Designing a minibinder against a DUF2849 domain protein

The most distinctive residue of this site was an aspartate in a short loop between strands, beside a patch of leucines and alanines. It belonged to a DUF2849 domain-containing protein from Hyphomicrobiales, and the sequence used may be just one domain of it. All structures here were modeled, so every effect on binding is a prediction rather than a measurement.

Target: MVVKVLTANRLIDGQAVWLGADGSWQETIDGALVARHVEAVEALEDAGKVAAKANLVVDVNVIDVEEREEGLYPIRLRERIRLSGPTIVTFGDLPLEKPELKRAS

Starting binder: SMRMAAFRRFAREMYRRMLREFERGSEGERGAIKEKYRRMFDEKIRKLGLSEQDLEQARQAVKLILAQ

This is the structural model for those sequences.
């Protein structure tokens, strides 16, 4: 089943982050709040606008993910790549061997 | 802050409990369940005495949880 989560980049350091159910911006997707219906998605969008207005994050996006046995799996390749840390530091010469560069920390 | 960390632990627990109550209840009970959890969040926030900055974040988290 495809559900939605909120992602952004933290303003202060550019780190890819995901919004958790406890209201924190987390560096892994594992604790992300999952929106399953229209009102829940709207709440994610509103939270993104508030955080961006407060200069906490940039590039706010609601993205599609699948719930899989090993965790949340973004549908778009670009979003899967972001799971492994700052996009800038994964730049260029990194091996494309394993998407499991995603970490729980 | 220690108080915001306490709020976040509370919020994660309340979210899990609320979802379990949704699974056990009928559709008509969902509003009552959300109102019960809204009151629990209001009381917790009042008791914690969060700063204005943390309070805004806490209220946003409650809004997200109760939108589920």

The binder had 68 residues in three helices. From helix 1, R8, A11 and R12 surrounded that aspartate, target D22, while Y15 lay against target A21 and L33. Helix 3 set L64 into the nonpolar patch, and the terminal Q68 reached target H37. Every change below was to the binder, and each round was compared with the working design, the best up to that point.

Round 1, R8->K + A11->H + Q68->V, was computed to be unfavorable. Binder R8 and A11 had rested on target D22, and Q68 on target L33. The variant could not be placed reliably, so its new contacts were unknown.

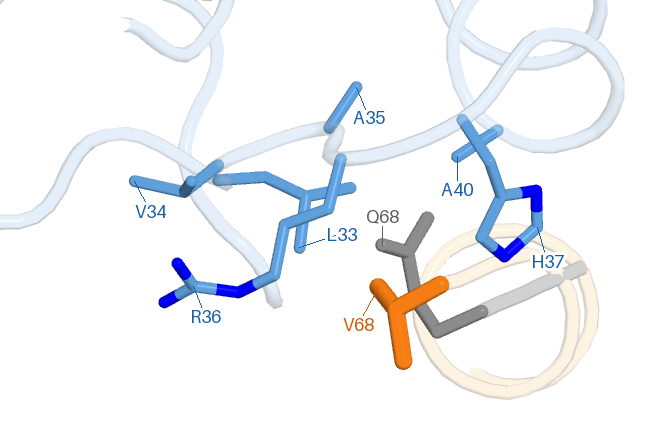
Binder Q68->V, with the old side chain gray, the new one orange, and target L33, V34, A35, R36, H37 and A40 blue. Each close-up shows one of several predicted models, with close polar atoms joined by dashes; the text goes by what most predictions agree on, which may be fewer bonds.

Round 2, R8->K + R12->D + A67->L, was expected to give a much weaker binder. No dependable pose emerged. Aspartate replaced the arginine that formed a salt bridge with target D22, plausibly turning attraction into repulsion, though the other changes may have contributed.

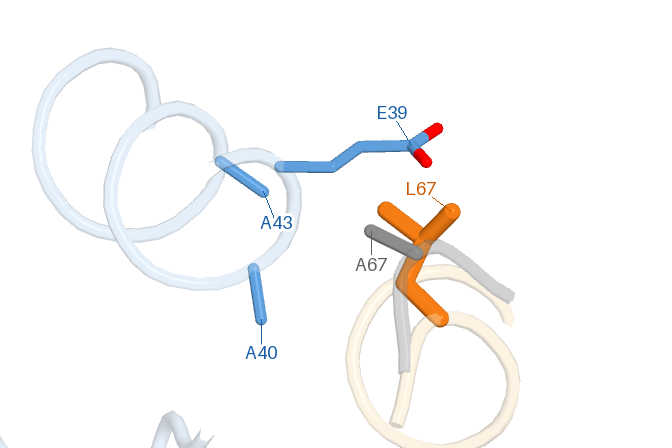
Binder A67->L beside target E39, A40 and A43.

In round 3, Y15->V + A61->I was computed to be strongly unfavorable. The binding mode became uncertain. A short valine probably could not cover target A21 and L33 as the tyrosine ring had, but its effect was not isolated.

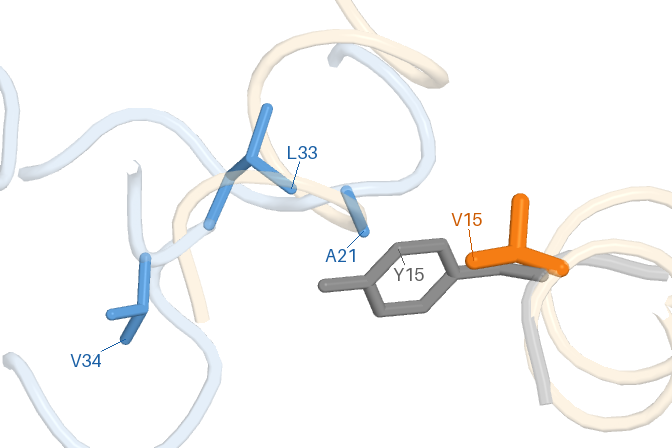
Binder Y15->V, overlaid on the earlier pose, with target A21, L33 and V34.

Round 4 tried Y15->L + F41->L + D54->E, and a much weaker binder was expected. The complex was unresolved. Binder F41 and D54 had no steady target contact, which suggested the lost ring at position 15, although replacing F41 could have disturbed the fold.

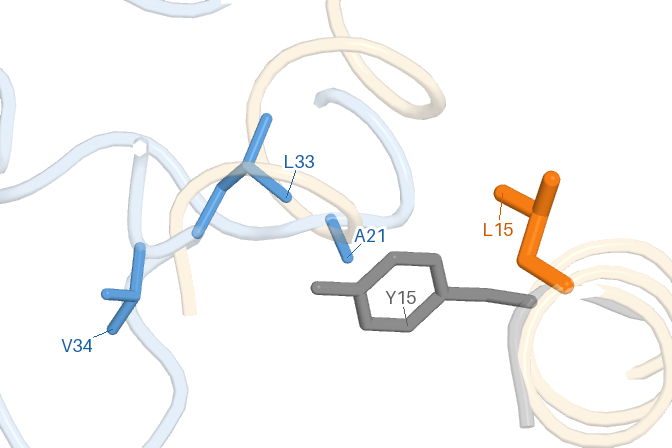
Binder Y15->L on the earlier pose, near target A21, L33 and V34.

Round 5, R8->G + Y15->F + E56->D + L64->V, was computed to be highly unfavorable. Even with a ring kept at position 15, no clear pose formed. Glycine may have loosened helix 1, and valine offered less reach toward target L19, L33 and L44.

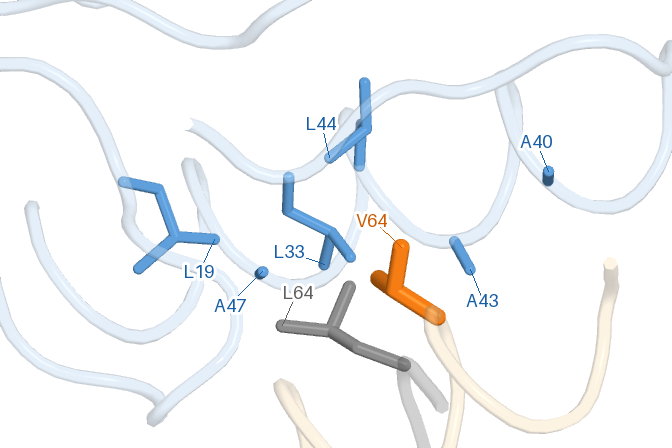
Binder L64->V among target L19, L33, A40, A43, L44 and A47.

Round 6, K47->R + A61->V, was expected to give a much stronger binder and became the working design. Binder A61 had only grazed target A21, D22 and G23, whereas valine packed against D22. Binder R8 gained a hydrogen bond to the D22 backbone, and Q68 gained contact with target A40. In exchange, binder A11 left target D22, L64 left target A47, and K63 lost its salt bridge to target D46. Filling a gap beside the loop seemed the likeliest explanation, since binder position 47 made no steady contact, but the changes were not tested separately.

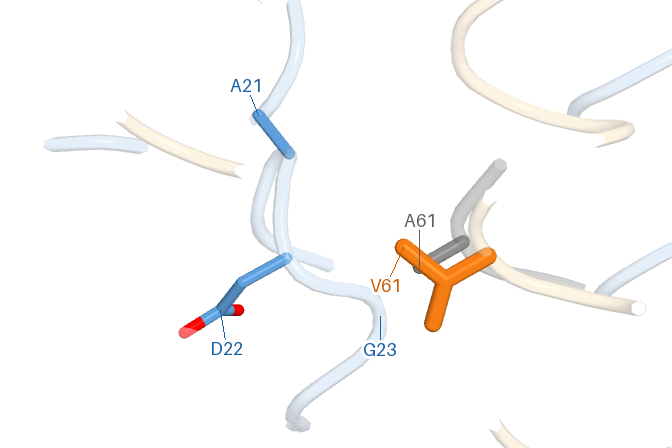
Binder A61->V beside target A21, D22 and G23.

Round 7, E21->D + E27->P + Q53->R + V62->R, was computed to be favorable and was carried forward. None of these positions touched the target consistently before or after, so the contacts did not explain the gain.

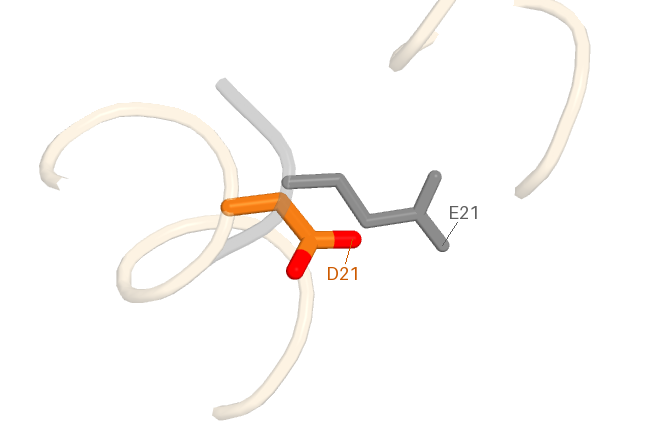
Binder E21->D, with no target residue near enough to draw.

With V61->K + Q68->I, round 8 was expected to yield a much weaker binder. It had no trustworthy placement. A long, charged lysine may have fitted poorly where valine met target D22, even though opposite charges might seem attractive there. The terminal change clouded that reading.

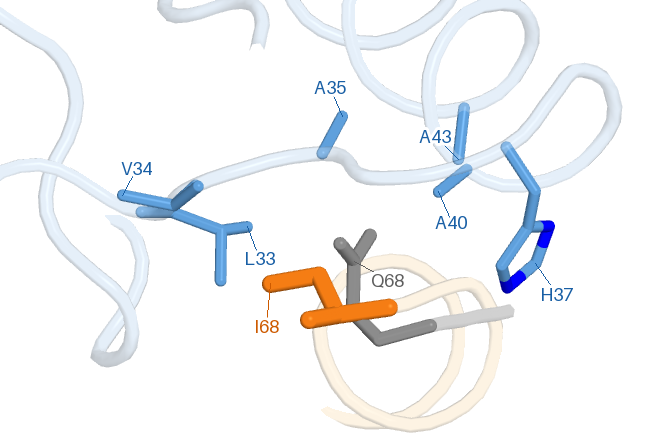
Binder Q68->I on the earlier pose, with target L33, H37, A40 and their neighbors.

Round 9, R8->L + L64->I + I65->L + Q68->R, was computed to be strongly unfavorable. Its geometry was uncertain. Leucine could not reproduce the side-chain hydrogen bonding of binder R8 near target D22, and the altered branching at positions 64 and 65 may have spoiled the nonpolar fit.

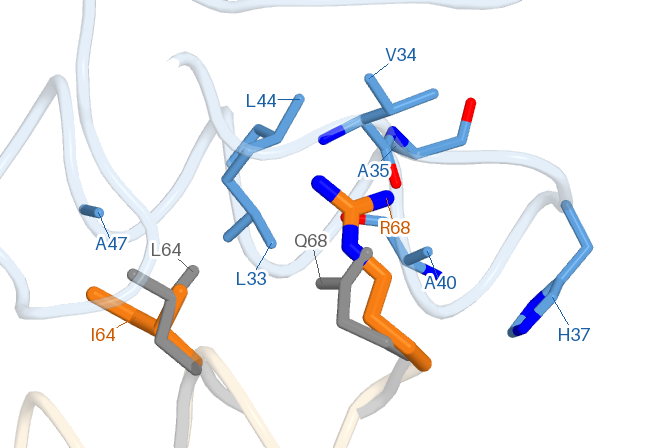
Binder L64->I + Q68->R on the earlier pose, with target residues including L33, H37, L44 and A47.

In round 10, R12->K + R30->E + V61->I + Q68->V was expected to make a far weaker binder. No reliable complex was obtained. Lysine kept the charge and isoleucine the branching of the residues facing target D22, so shape may have mattered, though no single change could be blamed.

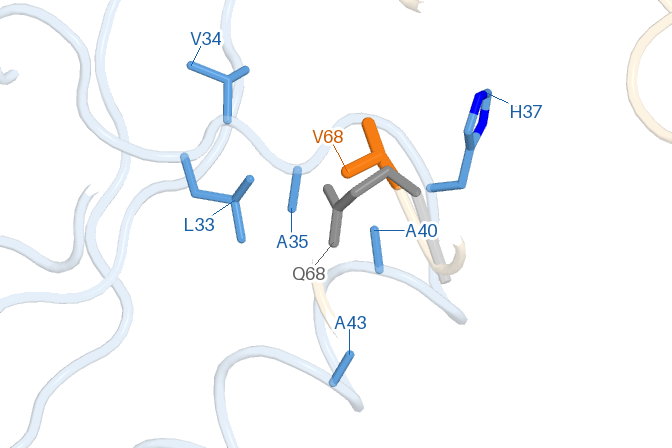
Binder Q68->V near target L33, V34, A35, H37, A40 and A43.

Round 11 combined K34->G + K63->N + Q68->L and was computed to be very unfavorable. Of these binder residues, only Q68 had been firmly engaged, against target L33 and A40. The variant found no settled pose, and glycine might also have destabilized helix 2.

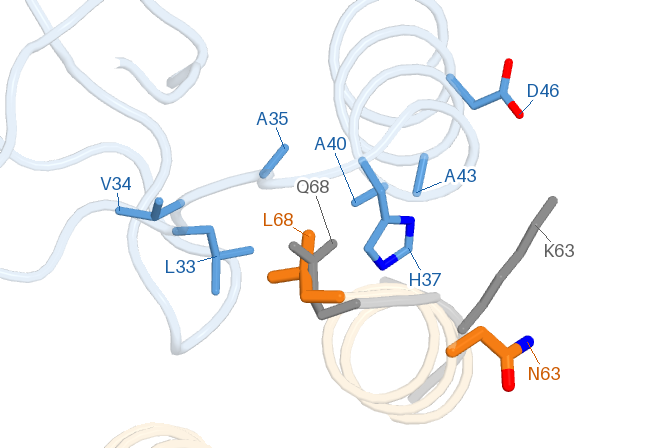
Binder Q68->L + K63->N with target residues including L33, H37, A40 and D46.

For round 12, A11->Y + K34->H + Q60->W + A67->Y, a much weaker binder was expected. Binder A11 was by then touching target D22 again, Q60 skimmed target V50, and A67 skimmed target E39, A40 and A43. Large rings may have crowded these spots, but no credible pose confirmed it.

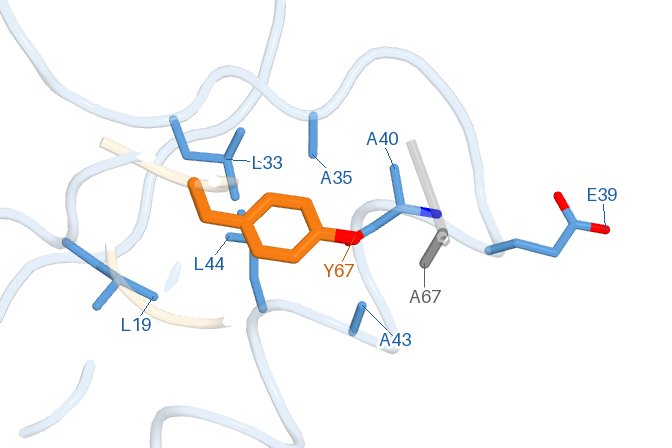
Binder A67->Y on the earlier pose, with target residues including L33, E39, A40 and A43.

Round 13, R8->Q + L64->V, was computed to be strongly unfavorable. Glutamine touched target D22 and S24 but lacked the hydrogen bond to the D22 backbone. Valine kept target L33, A43 and L44 but missed L19. The binder shifted, bringing its E56 onto target V50 and its Q60 onto target D46 and A47, while V61, I65 and Q68 lost their packing on target D22, A21 and L33, respectively. The shorter side chains apparently could not hold the original alignment.

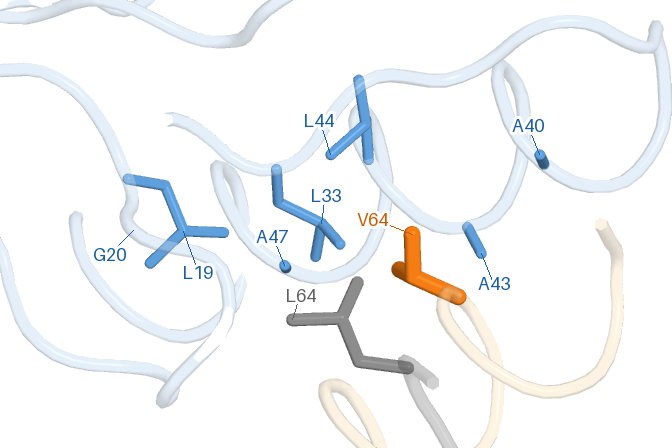
Binder L64->V with target residues including L19, L33, A43 and L44.

Round 14, Q60->Y + Q68->W, was expected to produce a much weaker binder. The glutamines had sat near target V50 and against target L33 and A40, respectively. Aromatic bulk may have been hard to accommodate, although the new arrangement was undetermined.

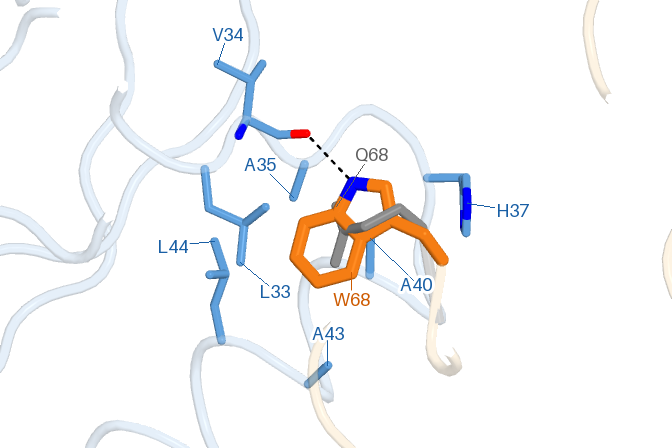
Binder Q68->W with target residues including L33, H37, A40 and L44.

In round 15, I65->Y + A67->V was computed to be highly unfavorable. Binder I65 had rested on target A21, and A67 lay close to the target helix. No convincing pose appeared, perhaps because larger side chains pushed helix 3 away.

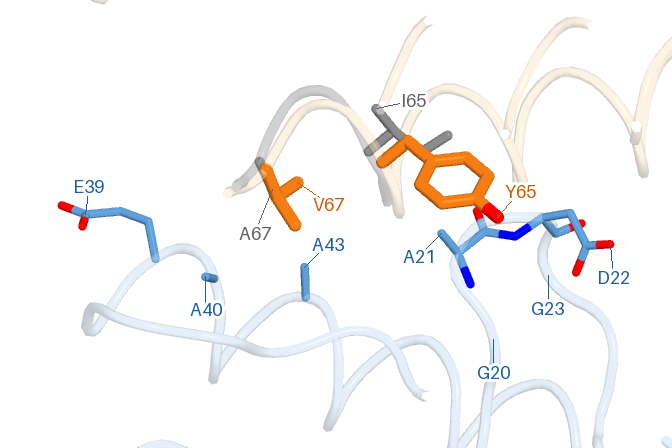
Binder I65->Y + A67->V on the earlier pose, with target residues including A21, D22, A40 and A43.

Round 16 introduced R8->Q + A11->N, expected to be a far weaker binder. Both original residues had touched target D22. The variant's position was unclear, but round 13 suggested that glutamine was a poor substitute for the arginine's hydrogen bond.

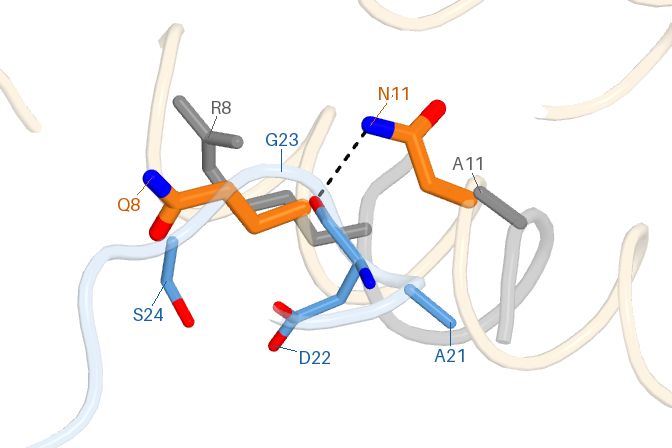
Binder R8->Q + A11->N beside target A21, D22, G23 and S24.

Round 17, K63->Q + I65->R + A67->G, was computed to be very unfavorable. The binder adopted a different pose, in which Q63 hydrogen-bonded to the target D22 backbone and touched target S24. Binder R65 merely brushed target G23, where isoleucine had packed on A21, and G67 made no lasting contact. The new polar contact apparently did not compensate for the lost arrangement.

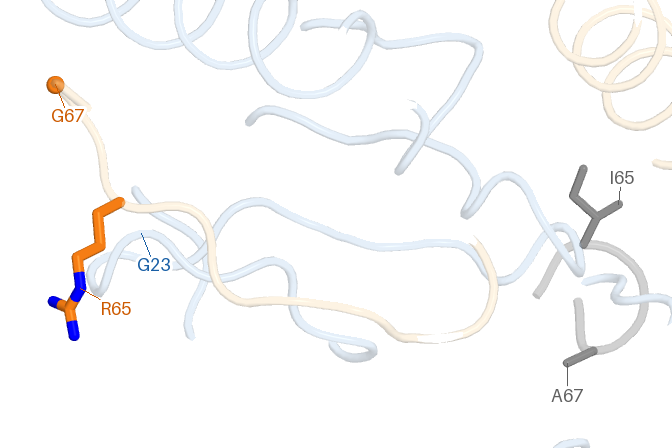
Binder A67->G + I65->R near target G23, with the old binder laid onto the new pose.

Round 18, A5->E + R12->Q + Q68->I, was expected to give a much weaker binder. Glutamine still touched target D22 but could not form the salt bridge. Isoleucine kept target L33 and the backbone hydrogen bond to target H37 but lost A40, while binder Y15 gained a hydrogen bond to the target V34 backbone. Position 5 stayed out of the interface. The missing charge pair was a likely cause, though not an isolated one.

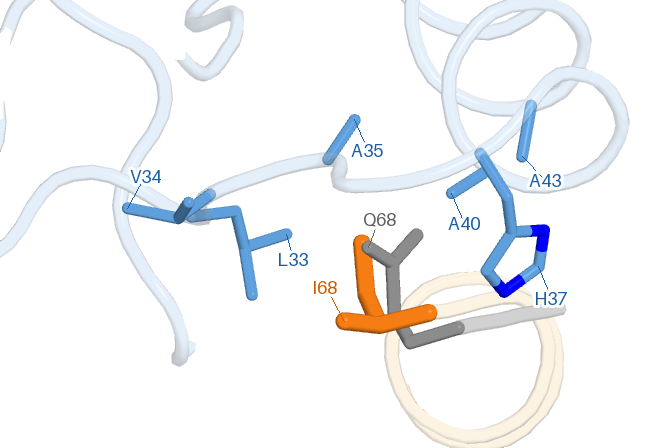
Binder Q68->I near target L33, V34, A35, H37, A40 and A43.

Round 19, L19->M + G25->S + E29->A, was computed to be favorable and was kept. Neither the old nor the new residues had steady target contacts, leaving the gain unexplained by the interface.

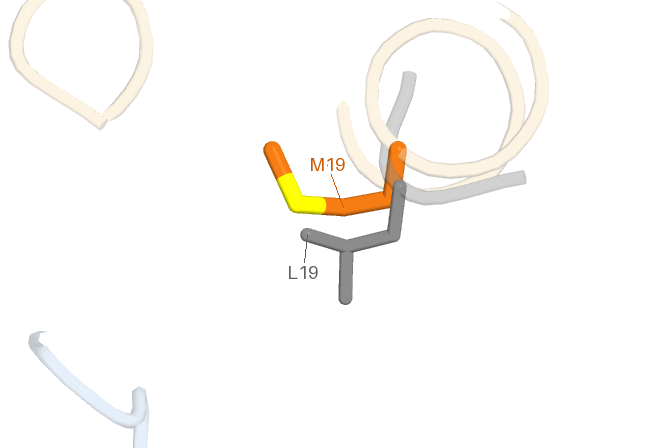
Binder L19->M, with no target residue near enough to draw.

The best design therefore carried L19->M + E21->D + G25->S + E27->P + E29->A + K47->R + Q53->R + A61->V + V62->R. It had a confidently modeled interface and was expected to be a much stronger binder than the start.

Final binder: SMRMAAFRRFAREMYRRMMRDFERSSPGARGAIKEKYRRMFDEKIRRLGLSERDLEQARQVRKLILAQ

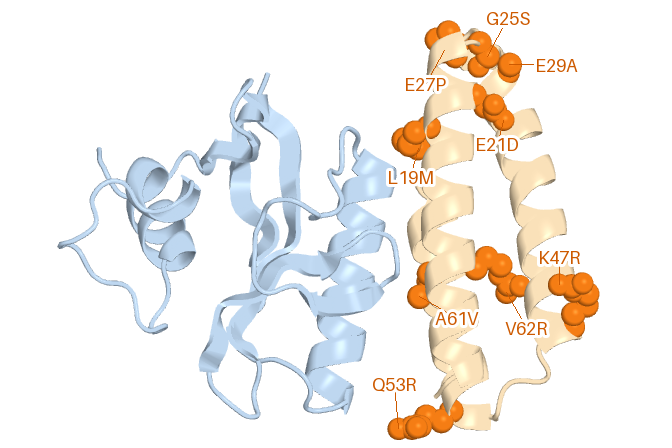
The final complex, with the target pale blue, the binder pale orange and the changed side chains as orange spheres.

For this target, the predictions favored surrounding its D22 with binder R8 for a backbone hydrogen bond, R12 for a salt bridge and a compact V61 for packing. They also favored nonpolar coverage, with the ring of binder Y15 over target A21 and L33, I65 on target A21, and a full-length leucine at 64 against target L19, L33, A43 and L44. At the edges, binder Q60 met target V50, K63 again paired with target D46, and Q68 lay against target L33 and A40 with a backbone hydrogen bond to H37.

The predictions disfavored combinations that replaced either of those arginines, shrank Y15 or L64, altered Q68, or added bulk at binder positions 11, 60, 65 or 67. Because changes always came in groups, these preferences remained inferences.